The target was a cupin from Pseudomonadota, with the sequence: MSQTHIFPLASIKRIPRGSGIETTPLVTHFTAPDAKFTTGMSVYPKGLGAPLHKHNCDEQVTLLEGQGEVEVDGEITPLVKYDTTYIPAGKVHAFRNTGEEPMRILWIYASMKVTRTFEGSDEEVEHLSAKDLMGQNP

The starting antibody Fv, numbered sequentially along each chain, was: VH: EVQLVQSGAEVKKPGESLNISCKASGYNFANSFAAWVRQLPGKGLEWMGIIQILRSITRYSPSFQGQVTISADKSISTAYLQWRSLKASDSAVYYCARHKTGINRLDLWGRGTLVTVSS VL: QSVLTQPPSVSGAPGQRVTISCAGSSSVNLAINYVYWYQQLPGTAPKLLIYGNDKRASGVPDRFSGSKSGTSASLAITGLQAEDEADYYCQSTTNTPPRTVVFGTGTKVTVL

Folding the sequences together gives this model.
């Protein structure tokens, strides 16, 4: 039986992703097990971004704060607040902060079971698992 | 016909200002990007920068930041490269080029504008 | 500095294969950046040949091919023809955002 869930932002534990990048999970199989999608937010400090990677499912990303850029299959496009990117499953991509202030993105995956494969690796890692890191992190 | 038509050759003296142009036709100029590329005599290509036309947002190569100004006028589908004060070392061919959606794939090129700056 | 290094020249006889290397640097690391190739015939503007490492632009013959391995990229021209005599440039981007575009040093292809 599906239930309504409310996620007050102040109550949500942030997940470190390496290099000061942080993720705020919202709708996940842990927080809303009957949901059909996975959502959350990530914050990227100045000069940082995700390494190139792909997913097992479609993704939509909306820039909420700051300035950025997205690379999809080698093509780089600058992004400003509220720009939205649709990325089909299997497309190699990365989002990066190009501004002086932190960049916040809202992401939506069209699946409850999300994986990431980083460029240069054949390993499919589970989203937000211990292996799912965005950069050098002790 | 999809094309970029650049303004004609220029002969200038050091210290003079200059504005060269690149007029687009045959595609949605406002929703694209325009780049400028320098080629010094007998030398290779140098990316100078690019403008996202719709937003007038520019990105410059570090070597050219503060040296030139890139701008555009959507109403006449024209991109510009401007100098406040030319130097002899600015003598080169300048190409404009386009990418539909981003900064790095330059799939349409103008024929170039020769700029000669002599003292 | 932001450099992509190419040999200054290569040459081949008609019908032969030539390759042009493009070596990245610490600031333009080809392992994490895509590579593009341009042809510039004498006295003309550059023309896009290869995008996304290995994809041919519209109208480019299949005797032109691009590849990338590690921190290096290569353009191969098979069945070399007189009209292939030109300058060739690789292109990539800097490693850190905001990323900017960098052209290689250029290679003159001579048909013997």
């Amino acid at each position: 039986m599906s239930q309504t869930h409310i996620f007050p932002l102040a109550s949500i534990k942030r997940i470190p992703r390496g290099s000061g990048i942080e993720t705020t999970p919202l709708v996940t199989h842990f927080t809303a097990p009957d949901a059909k999608f996975t959502t959350g937010m990530s914050v990227y400090p100045k000069g940082l971004g995700a390494p190139l990677h792909k997913h097992n499912c479609d993704e939509q990303v909306t820039l909420l704060e700051g300035q950025g850029e997205v690379e999809v299959d080698g093509e780089i496009t600058p992004l400003v607040k509220y720009d939205t990117t649709y990325i089909p499953a299997g497309k190699v991509h990365a989002f990066r902060n190009t501004g002086e202030e932190p960049m916040r993105i809202l992401w939506i995956y069209a699946s409850m079971k999300v994986t990431r494969t980083f460029e240069g690796s054949d390993e499919e890692v589970e989203h937000l698992s211990a292996k799912d890191l965005m950069g050098q992190n002790p | 016909e999809v094309q970029l038509v650049q303004s004609g050759a220029e002969v200038k003296k050091p210290g003079e200002s200059l504005n060269i142009s690149c007029k687009a036709s045959g595609y949605n100029f406002a929703n694209s990007f325009a780049a400028w590329v320098r080629q010094l005599p007998g030398k290779g290509l140098e990316w100078m920068g690019i403008i996202q036309i719709l937003r007038s947002i520019t990105r410059y190569s570090p070597s050219f930041q503060g040296q030139v100004t890139i701008s555009a006028d959507k109403s006449i589908s024209t991109a510009y490269l401007q100098w406040r004060s030319l130097k002899a070392s600015d003598s080169a061919v300048y190409y404009c080029a386009r990418h539909k959606t981003g900064i790095n794939r330059l799939d349409l090129w103008g024929r170039g504008t020769l700029v000669t700056v002599s003292s | 500095q932001s450099v992509l290094t190419q040999p200054p020249s290569v040459s081949g006889a008609p019908g032969q294969r030539v390759t042009i290397s493009c070596a990245g640097s610490s600031s333009v690391n080809l392992a994490i950046n895509y590579v593009y190739w341009y042809q510039q015939l004498p006295g003309t503007a550059p023309k896009l040949l290869i995008y996304g490492n290995d994809k041919r632009a519209s109208g480019v013959p299949d005797r032109f091919s691009g590849s990338k391995s590690g921190t290096s990229a290569s353009l191969a021209i098979t069945g070399l023809q007189a009209e292939d005599e030109a300058d060739y440039y690789c292109q990539s981007t800097t490693n850190t955002p905001p990323r900017t575009v960098v052209f290689g040093t250029g290679t003159k292809v001579t048909v013997l």

All structures and binding effects described here were predicted by computation, and none was measured.

The first mutant, Y to N at light-chain position 34, was strongly disfavored by the calculation. The tyrosine had rested against target D73 and G74. Asparagine stayed against G74 and formed a hydrogen bond to the D73 backbone, but this apparently did not replace the broad surface that the ring offered this target loop. The starting design remained the incumbent.

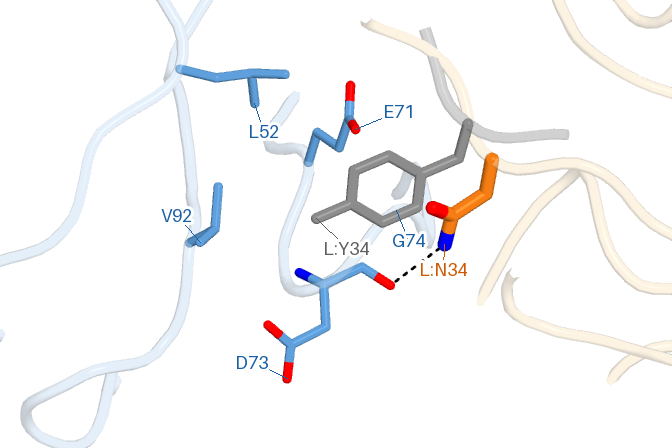
Y to N at light-chain position 34 near target D73 and G74, with the old side chain gray, the new one orange and target residues blue. Throughout, dashed lines are the polar contacts of just the one model drawn; the text counts only contacts that most of the models share.

Predicted affinity fell with Y to Q at light-chain position 36. The tyrosine had lain against target E75, hydrogen bonding to it and to the G74 backbone, whereas the shorter glutamine made no lasting contact. Heavy-chain H99, T101 and N104 also lost hydrogen bonds to target E75, T77 and I76, respectively, suggesting that the ring helped to position the neighboring CDR-H3 loop.

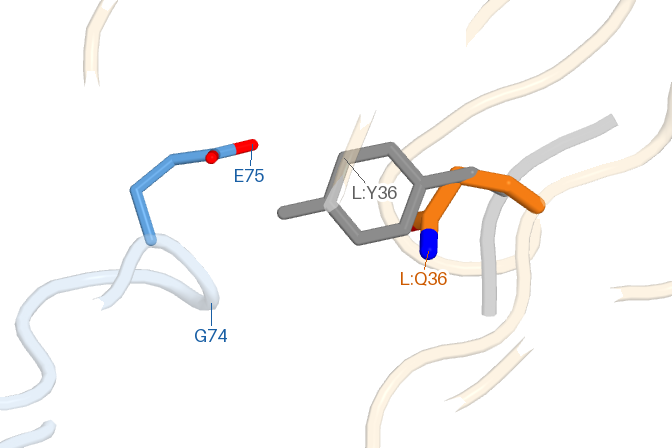
Y to Q at light-chain position 36, beside target G74 and E75.

Combining I to S at heavy-chain position 103 with P to Y at light-chain position 97 was predicted to destabilize the complex severely. The isoleucine had paired backbone to backbone with target I76 and nestled against I76 and P78, while the proline had touched target G47 and R96. The mutant could not be placed reliably on the target. Lost hydrophobic surface and added bulk were both plausible causes, but could not be separated.

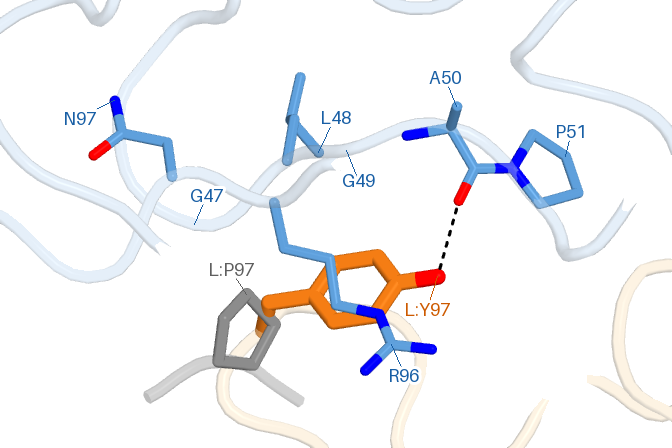
P to Y at light-chain position 97, near target G47, R96 and N97.

The mutation H to N at heavy-chain position 99 outperformed the starting design in silico, and this mutant became the incumbent. Histidine had hydrogen bonded to target E75, whereas asparagine had no persistent partner on the target. The contacts therefore did not explain the gain.

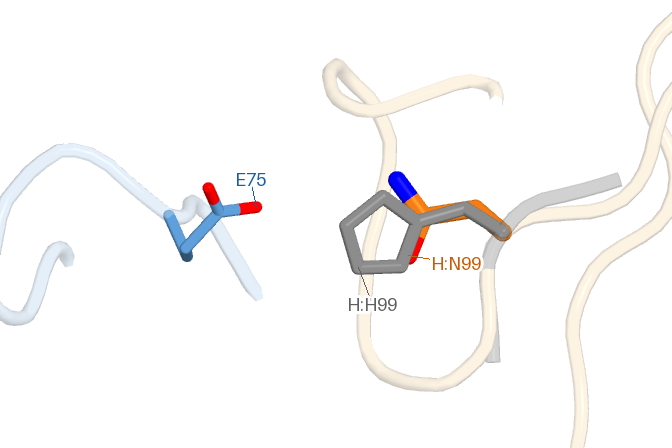
H to N at heavy-chain position 99, with target E75.

Predicted affinity dropped sharply when N to Y at heavy-chain position 104 was paired with Y to K at light-chain position 36. In the incumbent, the asparagine had hydrogen bonded to the backbone of target G74 and I76, and the tyrosine had engaged G74 and E75. No trustworthy binding geometry emerged for the mutant. Disturbing both chains where they met the same stretch of target may have been responsible, although neither mutation could be blamed individually.

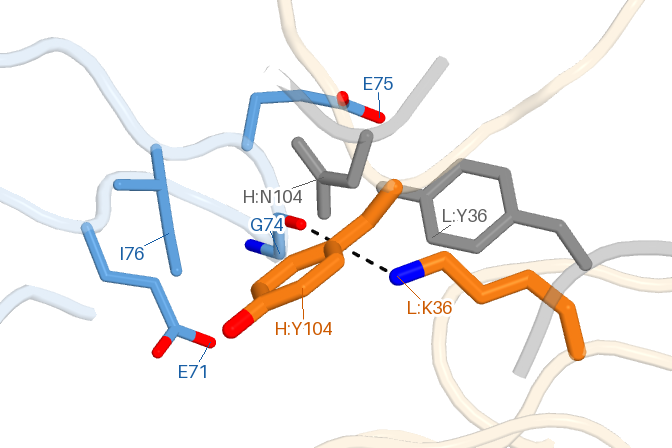
N to Y at heavy-chain position 104 and Y to K at light-chain position 36, around target G74, E75 and I76.

The calculation was essentially indifferent to A to G at light-chain position 31. Neither residue made sustained contact with the target, so the methyl group appeared dispensable. The incumbent kept its alanine.

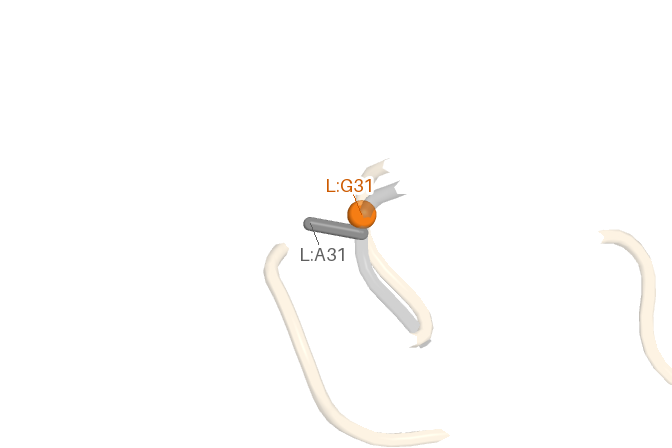
A to G at light-chain position 31, with no target residue close enough to be drawn.

The mutant carrying R to N at heavy-chain position 59 underperformed by a wide margin in silico. Arginine had formed a salt bridge with target E69, which the short, neutral asparagine did not engage. Light-chain R99 gained a salt bridge to E69, but packing was lost between heavy-chain I103 and target P78, light-chain Y36 and target E75, and light-chain T93 and target I76. The original ion pair may thus have helped to seat the wider interface.

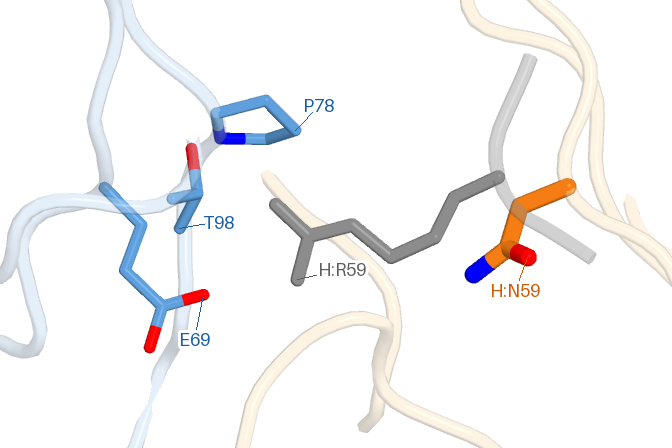
R to N at heavy-chain position 59, near target E69, P78 and T98.

Together, I to L at heavy-chain position 57, N to T at heavy-chain position 104 and P to A at light-chain position 97 were predicted to stabilize the complex, and all were carried forward. The leucine only grazed target P78 and V80, and the alanine kept the proline's contact with target R96 while giving up G47 and N97. The threonine preserved the hydrogen bond to the target G74 backbone and the packing against I76, but exchanged the bond to the I76 backbone for side-chain and backbone bonds to E75.

Target E75 also gained hydrogen bonds from heavy-chain N99 and the backbones of heavy-chain I103 and R105, while losing its contacts with light-chain Y36 and its packing against heavy-chain R105. Backbone amides and small polar side chains are well suited to cradling a carboxylate, so this rearrangement offered a reasonable explanation, though no single mutation could be credited.

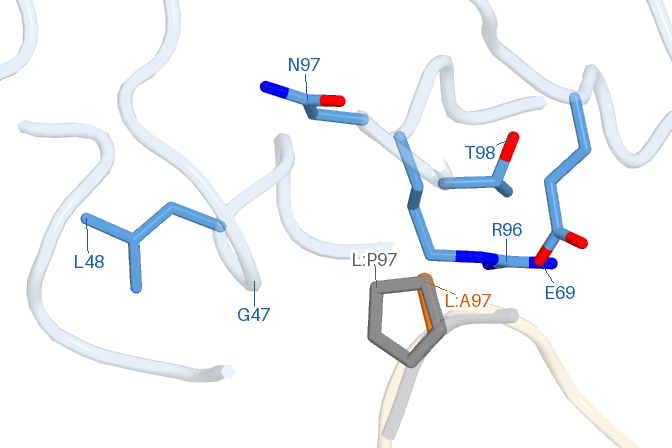
P to A at light-chain position 97, beside target G47, R96 and N97.

Against this new incumbent, Y to H at light-chain position 34 with R to F at light-chain position 99 was heavily disfavored by the calculation. Histidine still lay against target D73 and G74 and added hydrogen bonds to their backbones. Phenylalanine removed a positive charge from beside target R96, but sacrificed the salt bridge to E71, the backbone bond to E69 and the packing against I76. Light-chain A97 and P98 also lost contact with target R96 and T98, and heavy-chain T104 lost its bond to target G74. These losses presumably outweighed any relief of repulsion, with each mutation's share unresolved.

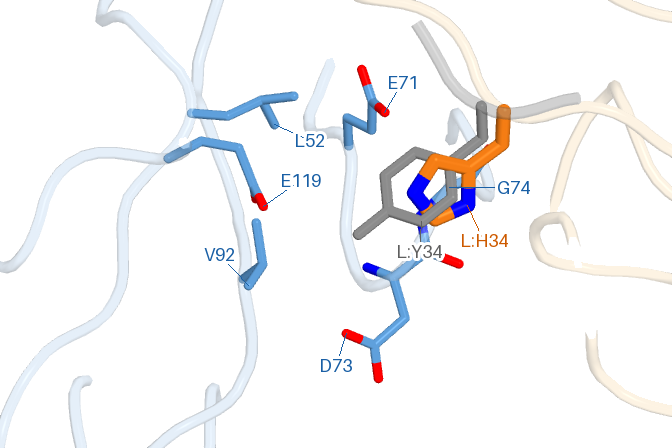
Y to H at light-chain position 34, near target E71, D73 and G74.

A large fall in predicted affinity followed Q to L at position 52 and I to Y at position 103, both heavy-chain mutations. Residue 52 only brushed target P78 in either form. Tyrosine retained the backbone pairing with target I76 and the packing against I76 and P78, but lost the backbone bond to E75. Heavy-chain F33 and L57 gained packing on the target, while light-chain Y34 lost touch with target E71. The larger ring may have distorted the loop around E75, although these modest changes did not fully explain so large an effect.

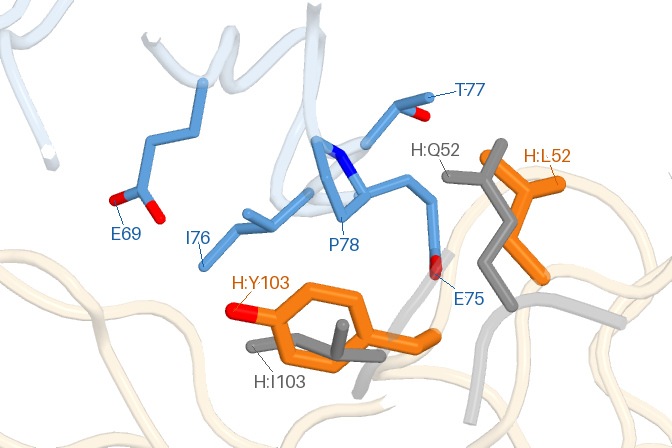
I to Y at heavy-chain position 103 and Q to L at heavy-chain position 52, along target E75, I76, T77 and P78.

With V to N at light-chain position 28, predicted affinity was about unchanged. Neither side chain engaged the target steadily, and the incumbent was retained.

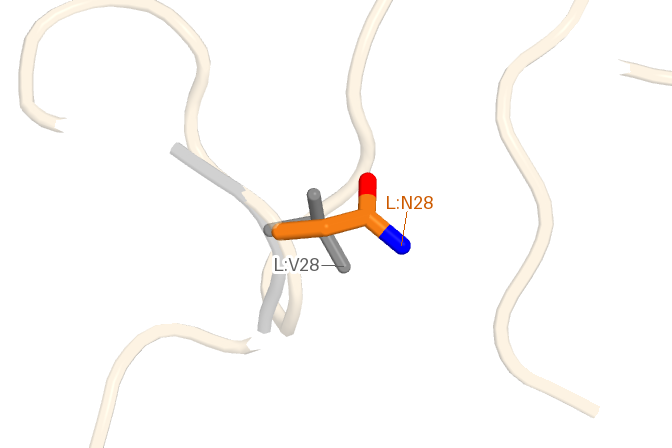
V to N at light-chain position 28, with no target residue within drawing range.

The pairing of R to H at heavy-chain position 59 with I to A at light-chain position 32 was predicted to destabilize the complex. Light-chain residue 32 merely skimmed target L52 before and after. Histidine settled against target P78 in place of the salt bridge to E69, and light-chain Y34 and R99 lost packing against target E71 and E69, respectively. Since histidine is shorter and mostly uncharged, the result again fitted a need for the ion pair, without excluding an effect of the alanine.

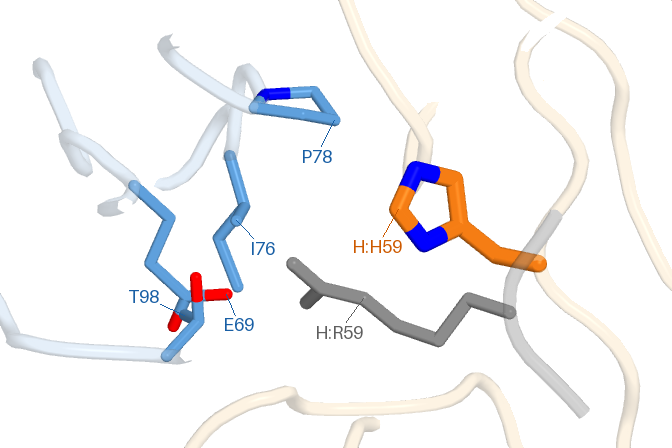
R to H at heavy-chain position 59, near target E69 and P78.

The calculation neither favored nor disfavored R to K at heavy-chain position 105, and arginine stayed. In the incumbent this residue bonded to target E75 through its backbone, an interaction that lysine reproduced while conserving the charge.

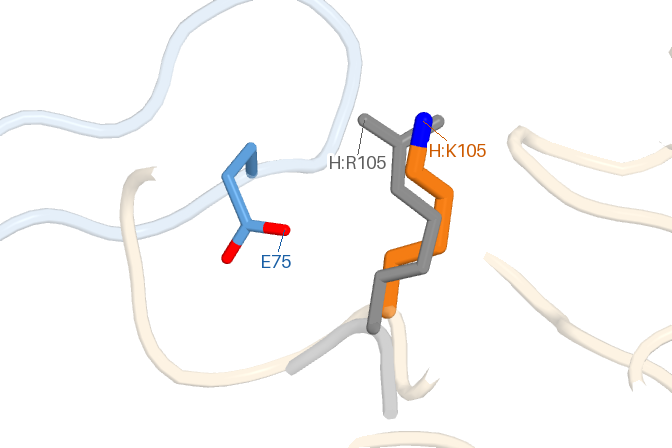
R to K at heavy-chain position 105, with target E75.

A mutant combining N to G at heavy-chain position 99 with N to V at light-chain position 33 and T to N at light-chain position 94 underperformed in silico. Neither light-chain site had a stable target contact in either design. Glycine removed the hydrogen bond to target E75, and packing was lost between heavy-chain I103 and target P78, light-chain Y34 and target E71, and light-chain T93 and target I76. A looser CDR-H3 was one possible cause, but indirect light-chain effects could not be ruled out.

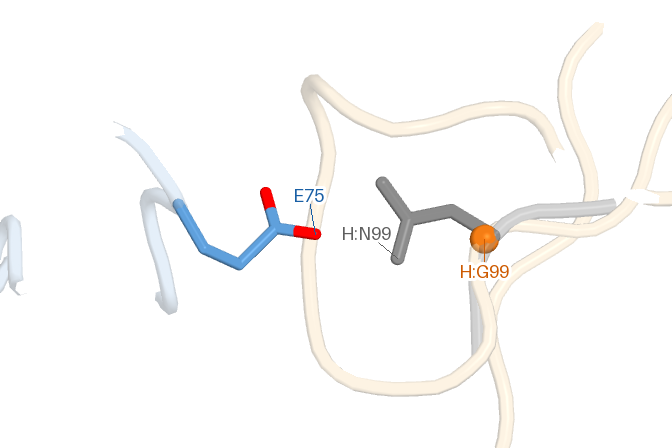
N to G at heavy-chain position 99, with target E75.

The mutation T to N at light-chain position 93 left the predicted stability of the complex much as it was, and was not adopted. Both side chains leaned against target I76, suggesting that either small polar residue could serve.

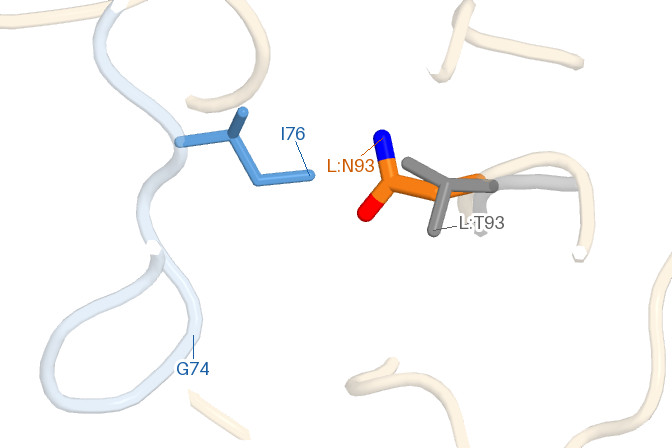
T to N at light-chain position 93, beside target G74 and I76.

Predicted affinity rose when V to N at light-chain position 28 was joined by N to S at light-chain position 29, and both were kept. Neither position made steady target contact before or after, and light-chain Y34 lost its packing against target E71, so the contacts offered no explanation. Because the mutation at position 28 had been neutral alone, the serine was implicated, either by itself or together with its new neighbor.

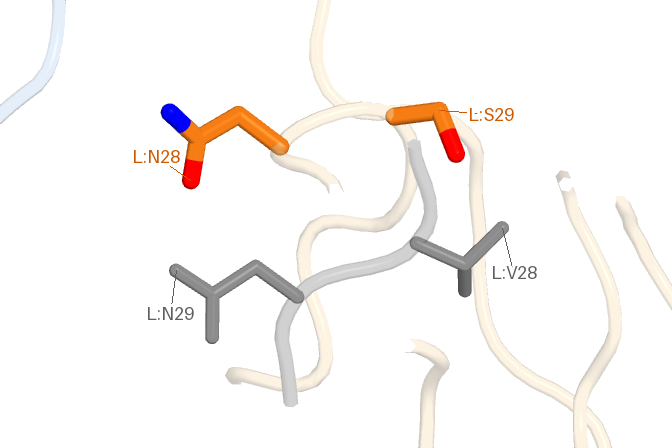
V to N at light-chain position 28 and N to S at light-chain position 29, with the old binder laid onto the new pose and no target residue near enough to be drawn.

This mutant was the best design overall, and the calculation favored it greatly over the start. It carried heavy-chain L57, N99 and T104 and light-chain N28, S29 and A97, and its interface was modelled with confidence.

Its sequence was: VH: EVQLVQSGAEVKKPGESLNISCKASGYNFANSFAAWVRQLPGKGLEWMGIIQILRSLTRYSPSFQGQVTISADKSISTAYLQWRSLKASDSAVYYCARNKTGITRLDLWGRGTLVTVSS VL: QSVLTQPPSVSGAPGQRVTISCAGSSSNSLAINYVYWYQQLPGTAPKLLIYGNDKRASGVPDRFSGSKSGTSASLAITGLQAEDEADYYCQSTTNTAPRTVVFGTGTKVTVL

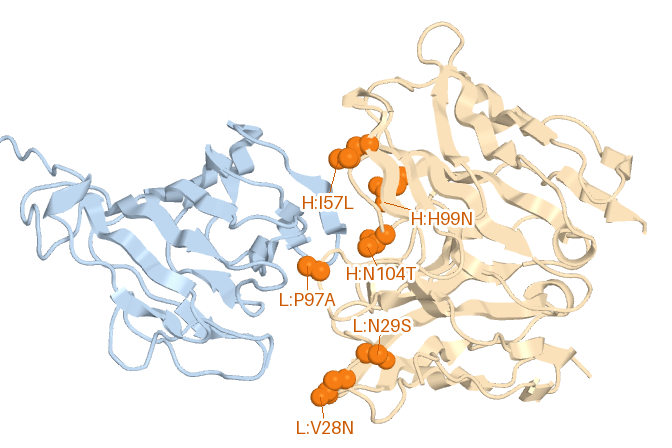
The whole final complex, with the target pale blue, the binder pale orange and side chains that differ from the start as orange spheres.

Taken together, the predictions favored a binder that gripped target G74 to P78 with CDR-H3. Heavy-chain I103 supplied backbone pairing and aliphatic packing, while the small polar heavy-chain N99 and T104, aided by the loop backbone, surrounded target E75. Tyrosine was preferred at light-chain positions 34 and 36, beside target D73 and G74. Long cationic side chains suited the flanking acids, most clearly heavy-chain R59 at target E69 and, less directly, light-chain R99 at target E71. Heavy-chain F33 against target P78 and heavy-chain R55 against target V80 and D83 were present in the final model but were never varied.

The calculation tolerated conservative mutations at heavy-chain position 105 and light-chain position 93, and rewarded a change in CDR-L1 outside the contact surface. It disfavored removing the charge opposite target E69 or trading the interface tyrosines for smaller amides, as well as combinations that replaced light-chain R99, moved heavy-chain position 103 away from isoleucine or put a bulky ring at heavy-chain position 104. An added hydrogen bond did not ensure higher predicted affinity when packing or a salt bridge was lost with it.